Scientist: The target is a DUF2187 domain-containing protein from Metabacillus: MHKEQPHSVTTVDYKRIDDNKCFVEVKGYDAILGSEFKGVIKFLNGEPFGDIIHPLNSSLSPDCRVFVTTYLITKYNEGEYN

The starting design is an antibody Fv: VH: QVQLVQSGAEVKKPGSSVKVSCKASGGSSNDHPISWVRQAPGQGLEWMGWIFPIIGSTNYAQKFQGRVIITADESSNTAYMELNSLKSEDTAVYYCAKKGDDYDDSDYGNYFGLLGIWGQGTMVTVSS VL: DIVLTQTPLSLPVSLGDQASISCRSSQSVETSYGINLLHWYLQKPGQSPKLLIYKASNRASGVPDRFSGSGSGTDFTLKISRVEAEDLGVYFCSQVNQSLPLTFGAGTKLELK

A model of the two together, with the target as the first chain:
Amino acid sequence: MHKEQPHSVTTVDYKRIDDNKCFVEVKGYDAILGSEFKGVIKFLNGEPFGDIIHPLNSSLSPDCRVFVTTYLITKYNEGEYN
Amino acid sequence: QVQLVQSGAEVKKPGSSVKVSCKASGGSSNDHPISWVRQAPGQGLEWMGWIFPIIGSTNYAQKFQGRVIITADESSNTAYMELNSLKSEDTAVYYCAKKGDDYDDSDYGNYFGLLGIWGQGTMVTVSS
Amino acid sequence: DIVLTQTPLSLPVSLGDQASISCRSSQSVETSYGINLLHWYLQKPGQSPKLLIYKASNRASGVPDRFSGSGSGTDFTLKISRVEAEDLGVYFCSQVNQSLPLTFGAGTKLELK
């Protein structure tokens, strides 16, 4: 049995532009692909947008894309990007 | 229309550095990254890295890691590419480029690898 | 890094010919949802590159319909149904991946016989 890293994501930085818009930089690891990733997410009116979480165009594995999206929404709703 | 206007041609000695500027005008958004791509005479295109200006996030190609510094001044809508420890093989045209208007999915993401708008290029010549 | 291999490197044609250019990637550029993140550019002599085709098959704004892109996974093709003089130049494929850097093929020069 090989030790495998689980999916991971952390917030590297964020910048609040106004009440409706902020940017979040993340880095992480996609355990299914076995590779690291970085990305920038735009929150607009509480909804996240970004290449790494794009519903069709993301290069992340489906499980990792959902994992990162869930992480971002959770952090946002907890007020972590204020 | 969004335009990318670069600084003028430069002649440099080996071992020195060059810093090329790329100013975005015509209503350009800082929501999208700016890439730097170079092309040696008679050769193909080589991606060097990008910057996401509004948050300052950078990503560099392995070949240039440690020698290239990409920065941005969001107040002036200008990005910069600095290449250090120049050698003769760094002689090339240096382009900045970014996502164009013909591929806009602002509801889903910023396709920063899709280069629809290109600067005019900056020739950098490295010679003794 | 994903390596993109273009063939041929030089494609001599007569005006009005059909032309076909191949790009093969060392790894799949297809997302789990079937989207191929492969793009095509044309660089005319003395000019900056110009985007022609994005995501394998979508023509950029202002690109004539004689240009078409196809393929998936690792094998991609750009076709020109009737070559015109303004189509001459060097064609590059490119790919982007959030986990890997952006890369270009070496280029295919479309030139008159």

How does it sit on the target?

Colleague: Every structure and outcome here comes from prediction, with each effect judged by comparing modelled interfaces rather than by measurement. Numbering is sequential along each chain; binder residues are marked VH or VL, and unmarked ones are the target's. CDR-H1 and CDR-H2 cover strands bearing Phe23 and Val40, bordered by lysines and Glu25. CDR-H3 hydrogen-bonds through its backbone to Gly50 and Asp51, while VL lies mainly along Pro55 to Pro62. Each variant builds on the best design so far, the template.

Scientist: VH Asp31 forms salt bridges with Lys21 and Lys42 and touches Phe23, while VH Phe52 rests on Val40. What does VH Asp31Ile + Phe52Trp do?

Colleague: Predicted binding is weaker. The isoleucine keeps Phe23 and the tryptophan keeps Val40, but the salt bridges disappear, and VL Gln98 loses contact with Ser59. Either the lost charge or the larger ring could be responsible.

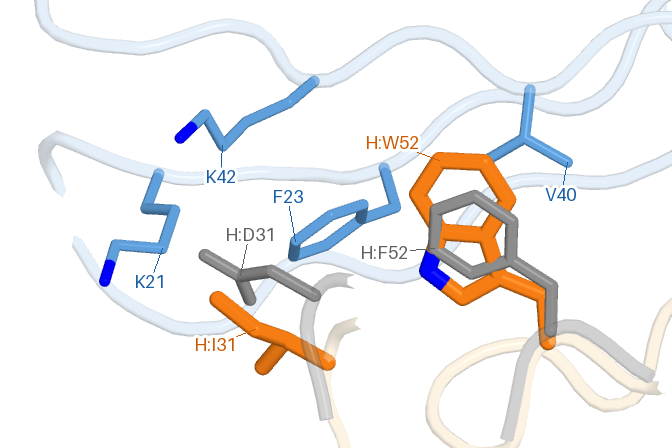
VH Asp31Ile + Phe52Trp, with old side chains gray, new ones orange, and target Lys21, Phe23, Val40 and Lys42 blue. In every panel, a dashed line is a polar contact in that particular model; only those that persist from model to model count as bonds in the text.

Scientist: The backbone of VH Asn110 hydrogen-bonds to Asp51. What about VH Asn110His?

Colleague: It is predicted to be harmless, without a gain, so the template stays. Histidine only grazes Lys42, Gly50 and Asp51. The contacts don't explain why losing the hydrogen bond costs so little.

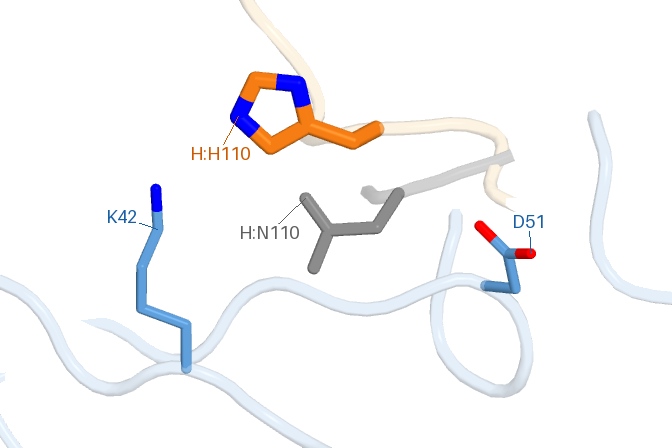
VH Asn110His beside target Lys42 and Asp51.

Scientist: And VH Phe52Leu, replacing the ring against Val40?

Colleague: The modelled interaction gets weaker. Leucine still meets Val40, but VH Ile55 trades Val24 and Val40 for Asp13, and VH Asn110 loses its bond to Asp51. Phenylalanine's shape may help seat the surrounding loops.

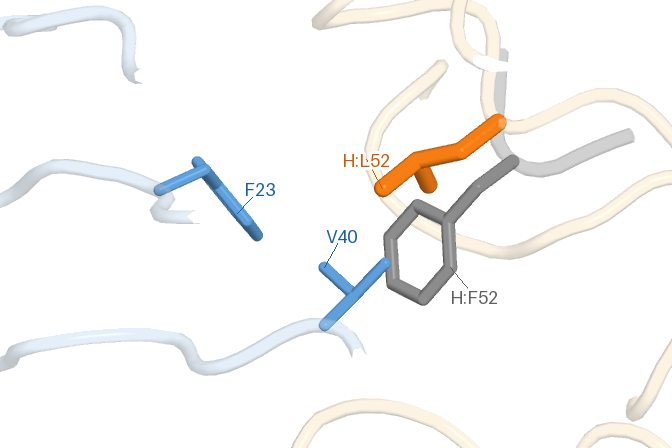
VH Phe52Leu beside target Phe23 and Val40.

Scientist: VH Ser57 hydrogen-bonds to Glu25, and VH Tyr111 meets Asp51 through packing and a backbone hydrogen bond. How does VH Ser57Gly + Tyr111Gln fare?

Colleague: Predicted binding is much weaker, with no reliable placement of the antibody. Losing the serine hydroxyl or the aromatic ring might unsettle the loops, but their effects cannot be separated.

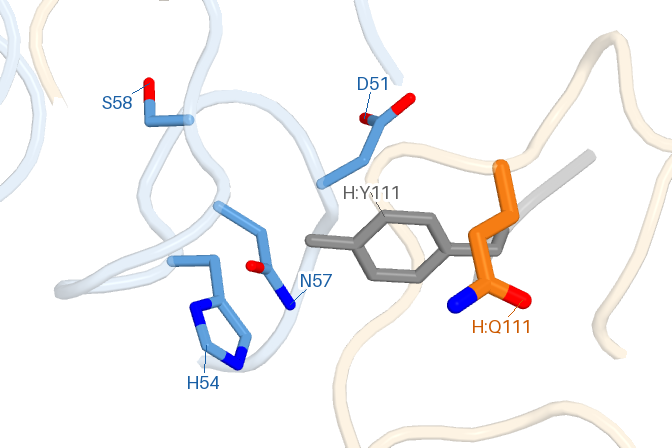
VH Tyr111Gln near target Asp51, His54, Asn57 and Ser58.

Scientist: VH Asp31Tyr + Asp107Gly replaces the aspartate paired with Lys21 and Lys42, and another lying against Phe49. What follows?

Colleague: The modelled interaction is about unchanged, and neither edit is kept. Tyrosine lies against Lys21 and Phe23, while glycine hardly reaches Phe49. The new packing may offset the lost salt bridges, so an acid seems dispensable at VH 31.

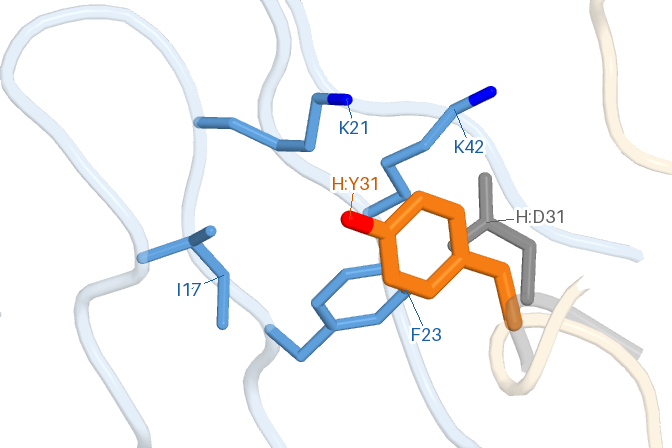
VH Asp31Tyr among target Ile17, Lys21, Phe23 and Lys42.

Scientist: VH Ile55 contacts Tyr14, Phe23, Val24 and Val40, whereas VH Gly109 just brushes Gly50, Asp51 and His54. What of VH Ile55Leu + Gly109Asp?

Colleague: Predicted binding holds level, and the template stays. Leucine exchanges Val24 for Lys15 and Glu25. The new aspartate pairs with Lys42, but VH Asp31 loses that lysine and VH Ile54 loses its backbone bond to Lys15, so gains and losses may cancel.

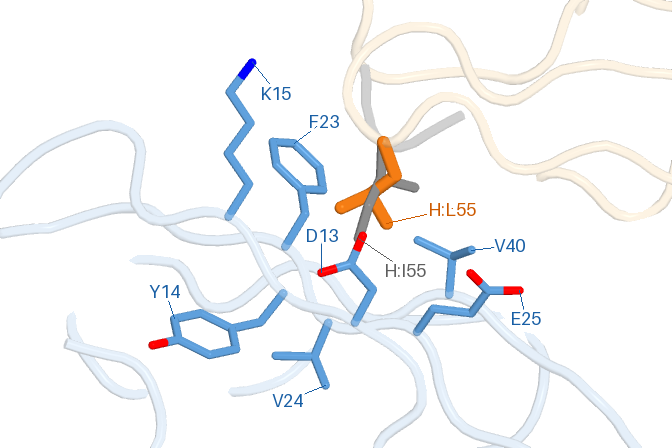
VH Ile55Leu among target Tyr14, Lys15, Phe23, Val24, Glu25 and Val40.

Scientist: VH Tyr108 touches His54 and Pro55 and bonds backbone to backbone with Gly50. What if it changes along with that isoleucine, in VH Ile55Gln + Tyr108Ile?

Colleague: The pair is predicted to be very harmful, leaving no dependable pose. Polar glutamine may suit the Phe23 and Val40 patch poorly, and a beta-branched isoleucine could disturb CDR-H3.

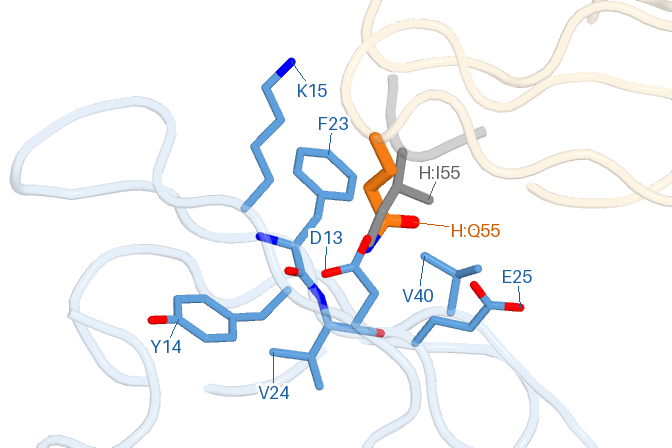
VH Ile55Gln near target Tyr14, Phe23, Val24 and Val40.

Scientist: And VH Tyr108Gly + VL Ile35Phe, replacing the same tyrosine and an isoleucine that touches Leu56?

Colleague: The modelled interaction gets much weaker. The antibody shifts, glycine only skims Phe49, and phenylalanine finds no lasting partner. Hydrogen bonds to Gly50, Lys15, Asp51 and Leu56 are lost. A floppier CDR-H3 or a bulkier CDR-L1 could cause this.

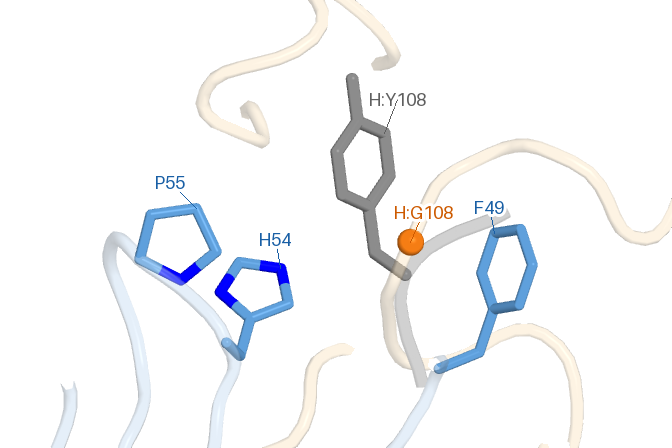
VH Tyr108Gly beside target Phe49, His54 and Pro55.

Scientist: VH Asp31 pairs with Lys21 and Lys42, and VL Ser32 touches Pro62. What does VH Asp31Lys + VL Ser32Met give?

Colleague: Much weaker predicted binding. Methionine reaches Ser61 as well as Pro62, but the new lysine sits close to Lys21. Turning attraction into repulsion is the likely cost, although methionine may contribute.

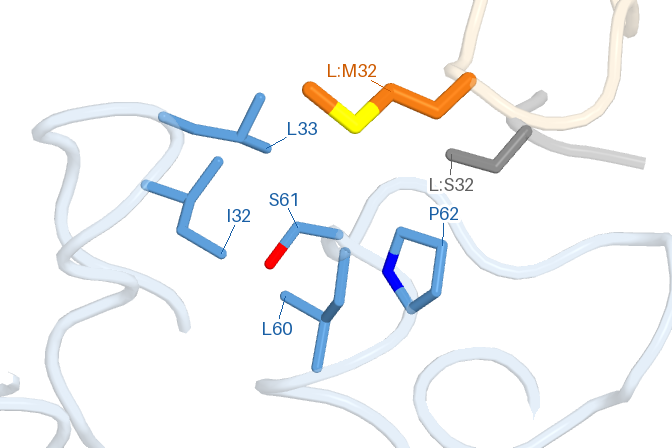
VL Ser32Met near target Leu60, Ser61 and Pro62.

Scientist: Returning to the residues that bond to Glu25 and Asp51, what about VH Ser57Glu + Tyr111Asp?

Colleague: Predicted binding is far weaker, and the pose is too uncertain to read contacts from. Each edit puts an acid where the template meets a target acid, so repulsion is plausible. Yet uncharged replacements also fare badly, so losing the original side chains may be enough.

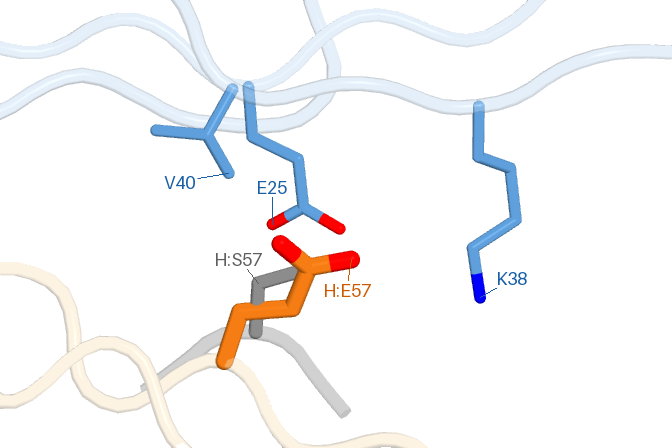
VH Ser57Glu near target Glu25, Lys38 and Val40.

Scientist: VH Ile55Leu + Tyr108Arg changes the isoleucine over Phe23 and Val40 and the tyrosine against His54 and Pro55. How does it compare?

Colleague: The modelled interaction gets stronger, and this becomes the template. Leucine again adds Lys15 and Glu25. Arginine preserves the Gly50 backbone bond, lies along Phe49 and forms a salt bridge with Glu47. The earlier variant with this leucine brings no gain, which points toward arginine, though neither edit appears alone.

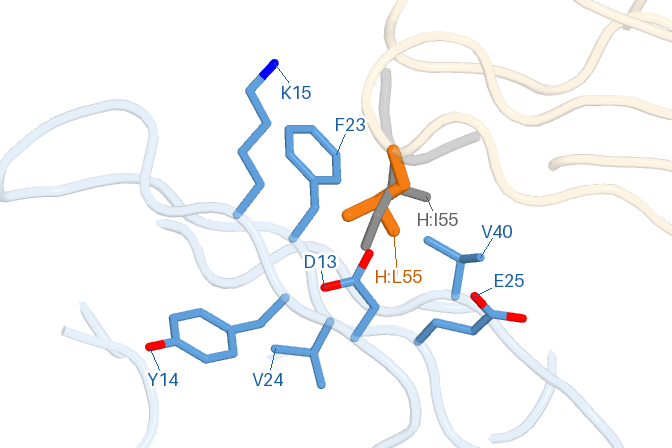
VH Ile55Leu with target Tyr14, Lys15, Phe23, Glu25 and Val40.

Scientist: In this template, VL Tyr33 touches Pro55, Leu56 and Pro62 and hydrogen-bonds to Arg65, while VL Leu37 touches Asn57. What does VL Tyr33Arg + Leu37Tyr do?

Colleague: It is predicted to be very harmful. The new residues bond to the backbones of Pro55 and Asn57 respectively, but arginine gives up Pro62 and brings positive charge near Arg65. Hydrogen bonds to Lys15 and Leu56 also go. Repulsion and lost contacts probably outweigh the new bonds.

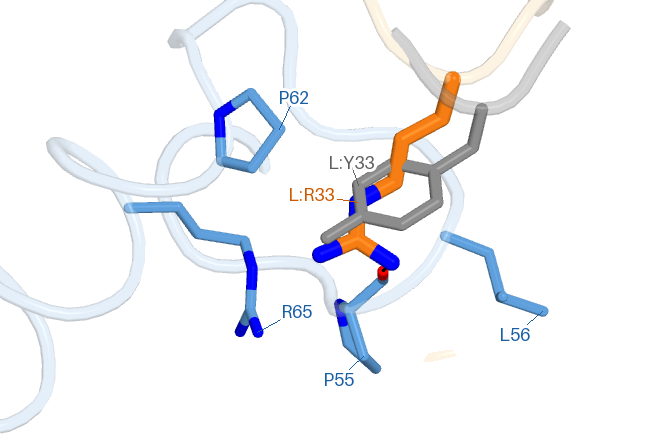
VL Tyr33Arg among target Pro55, Leu56, Pro62 and Arg65.

Scientist: And VH Ser57Tyr + VL Tyr33Arg, changing that tyrosine together with the serine bonded to Glu25?

Colleague: Again, predicted binding is much weaker. VH Tyr57 touches Glu25, Lys38 and Val40 without the hydrogen bond, and VH Asp105 gains a salt bridge to Lys42, but VL Arg33 still faces Arg65. That shared edit is the likeliest cause in both variants.

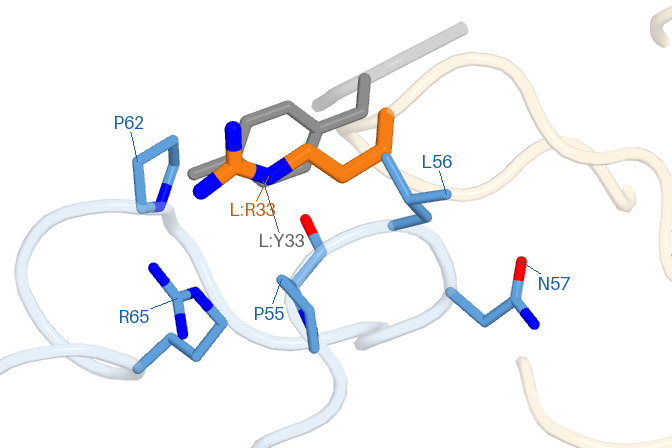
VL Tyr33Arg with target Pro55, Leu56, Asn57, Pro62 and Arg65.

Scientist: VH Asp104 has no stable target contact, and VH Asn110 has its backbone bond to Asp51. What about VH Asp104Asn + Asn110Met?

Colleague: Predicted binding is stronger, and both edits join the template. VH Asn104 still lacks a partner, while methionine keeps the backbone bond and reaches Phe23, Ile41 and Lys42. Its flexible, nonpolar chain probably fills space that asparagine and histidine do not, though removing the charge at VH 104 could also help.

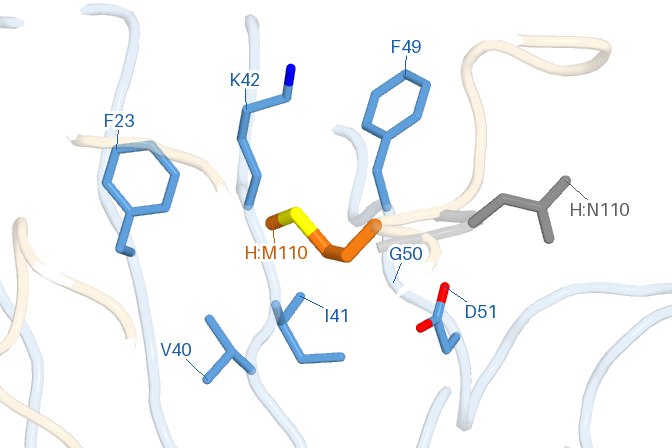
VH Asn110Met among target Phe23, Ile41, Lys42 and Asp51.

Scientist: VL Ser99 hydrogen-bonds to the Glu36 backbone, and VL Tyr33 still spans Pro55, Leu56, Pro62 and Arg65. How does VL Tyr33Leu + Ser99Val fare?

Colleague: The modelled interaction gets weaker. Leucine retains only Leu56, and valine loses the Glu36 bond while making just glancing contact around Phe37. Both may be too short to repay what they remove.

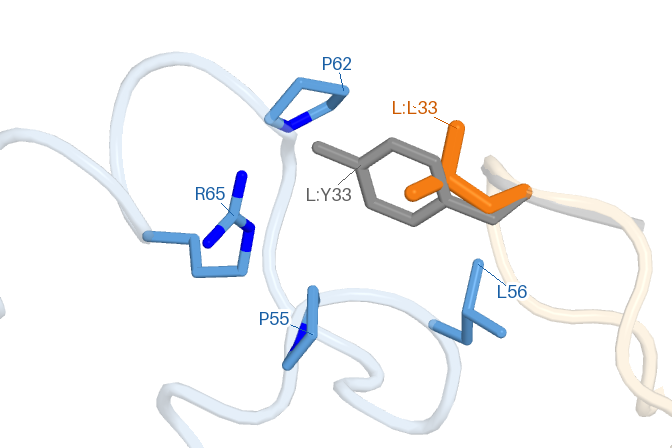
VL Tyr33Leu beside target Pro55, Leu56, Pro62 and Arg65.

Scientist: VH Gly109 skims Gly50, Asp51 and His54, while VH Phe112 touches Val40 and bonds through its backbone to Asp51. What of VH Gly109Ala + Phe112Arg?

Colleague: That is predicted to be harmful. Alanine adds no contact, and arginine keeps the backbone bond but loses Val40, without forming a salt bridge to Asp51. Lost hydrophobic packing is a plausible reason.

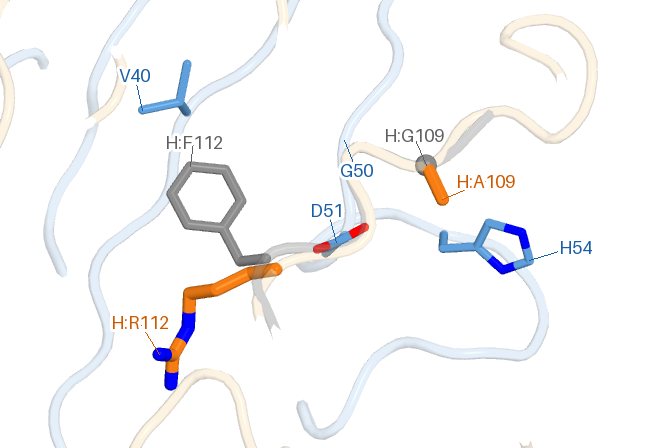
VH Gly109Ala + Phe112Arg near target Val40, Gly50, Asp51 and His54.

Scientist: What does VL Ser99Leu do alone, replacing the serine bonded to Glu36?

Colleague: It is predicted to be helpful and is kept. Leucine gives up that bond and settles against Phe37, apparently reaching further than valine. VH Thr58 regains a backbone bond to Lys38, while VL Gln98 gains contact with Ser58 and loses a hydrogen bond to Ser59.

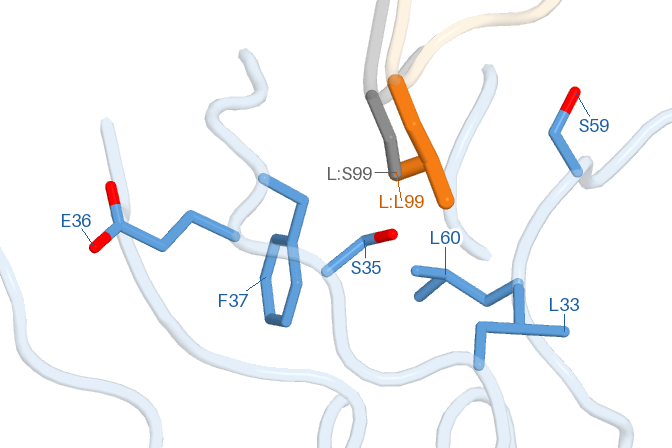
VL Ser99Leu among target Leu33, Glu36, Phe37 and Leu60.

Scientist: Which design is best overall?

Colleague: The one carrying VH Ile55Leu + Asp104Asn + Tyr108Arg + Asn110Met and VL Ser99Leu. Its predicted binding is much stronger than the starting design's, and its interface is confidently modelled. Its sequence is: VH: QVQLVQSGAEVKKPGSSVKVSCKASGGSSNDHPISWVRQAPGQGLEWMGWIFPILGSTNYAQKFQGRVIITADESSNTAYMELNSLKSEDTAVYYCAKKGDDYNDSDRGMYFGLLGIWGQGTMVTVSS VL: DIVLTQTPLSLPVSLGDQASISCRSSQSVETSYGINLLHWYLQKPGQSPKLLIYKASNRASGVPDRFSGSGSGTDFTLKISRVEAEDLGVYFCSQVNQLLPLTFGAGTKLELK

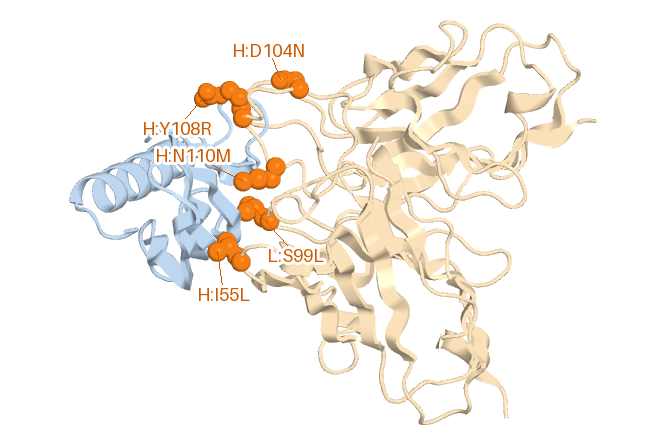
The whole final complex, with the target pale blue, the binder pale orange and side chains that differ from the start as orange spheres.

Scientist: So what does this target want from a binder?

Colleague: The predictions favor hydrophobic cover over Phe23 and Val40, supplied by VH Phe52, Ile54, Leu55, Met110 and Phe112. Beside it, the backbone of VH 108 and 110 to 112 bonds to Gly50 and Asp51. A long side chain suits VH 108, where arginine keeps its Phe49 contact in the final model, although the Glu47 salt bridge does not persist.

Around that patch, polar partners match the target's charges: VH Asp31 with Lys21, framework VH Glu74 with Lys15, and VH Ser57 with Glu25. On the other chain, the predictions favor an aromatic hydrogen-bonding residue at VL 33 and a nonpolar one long enough to reach Phe37 at VL 99, with VL Thr31 and Gln98 bonding to the target's backbone.

They disfavor positive charge at VH 31 or VL 33, near Lys21 and Arg65, and leucine in place of VH Phe52. Replacing VH Ser57, Tyr111 or Phe112, making VH 55 polar or shortening VH 108 also looks risky, though these warnings, like those about charge, rest on paired edits.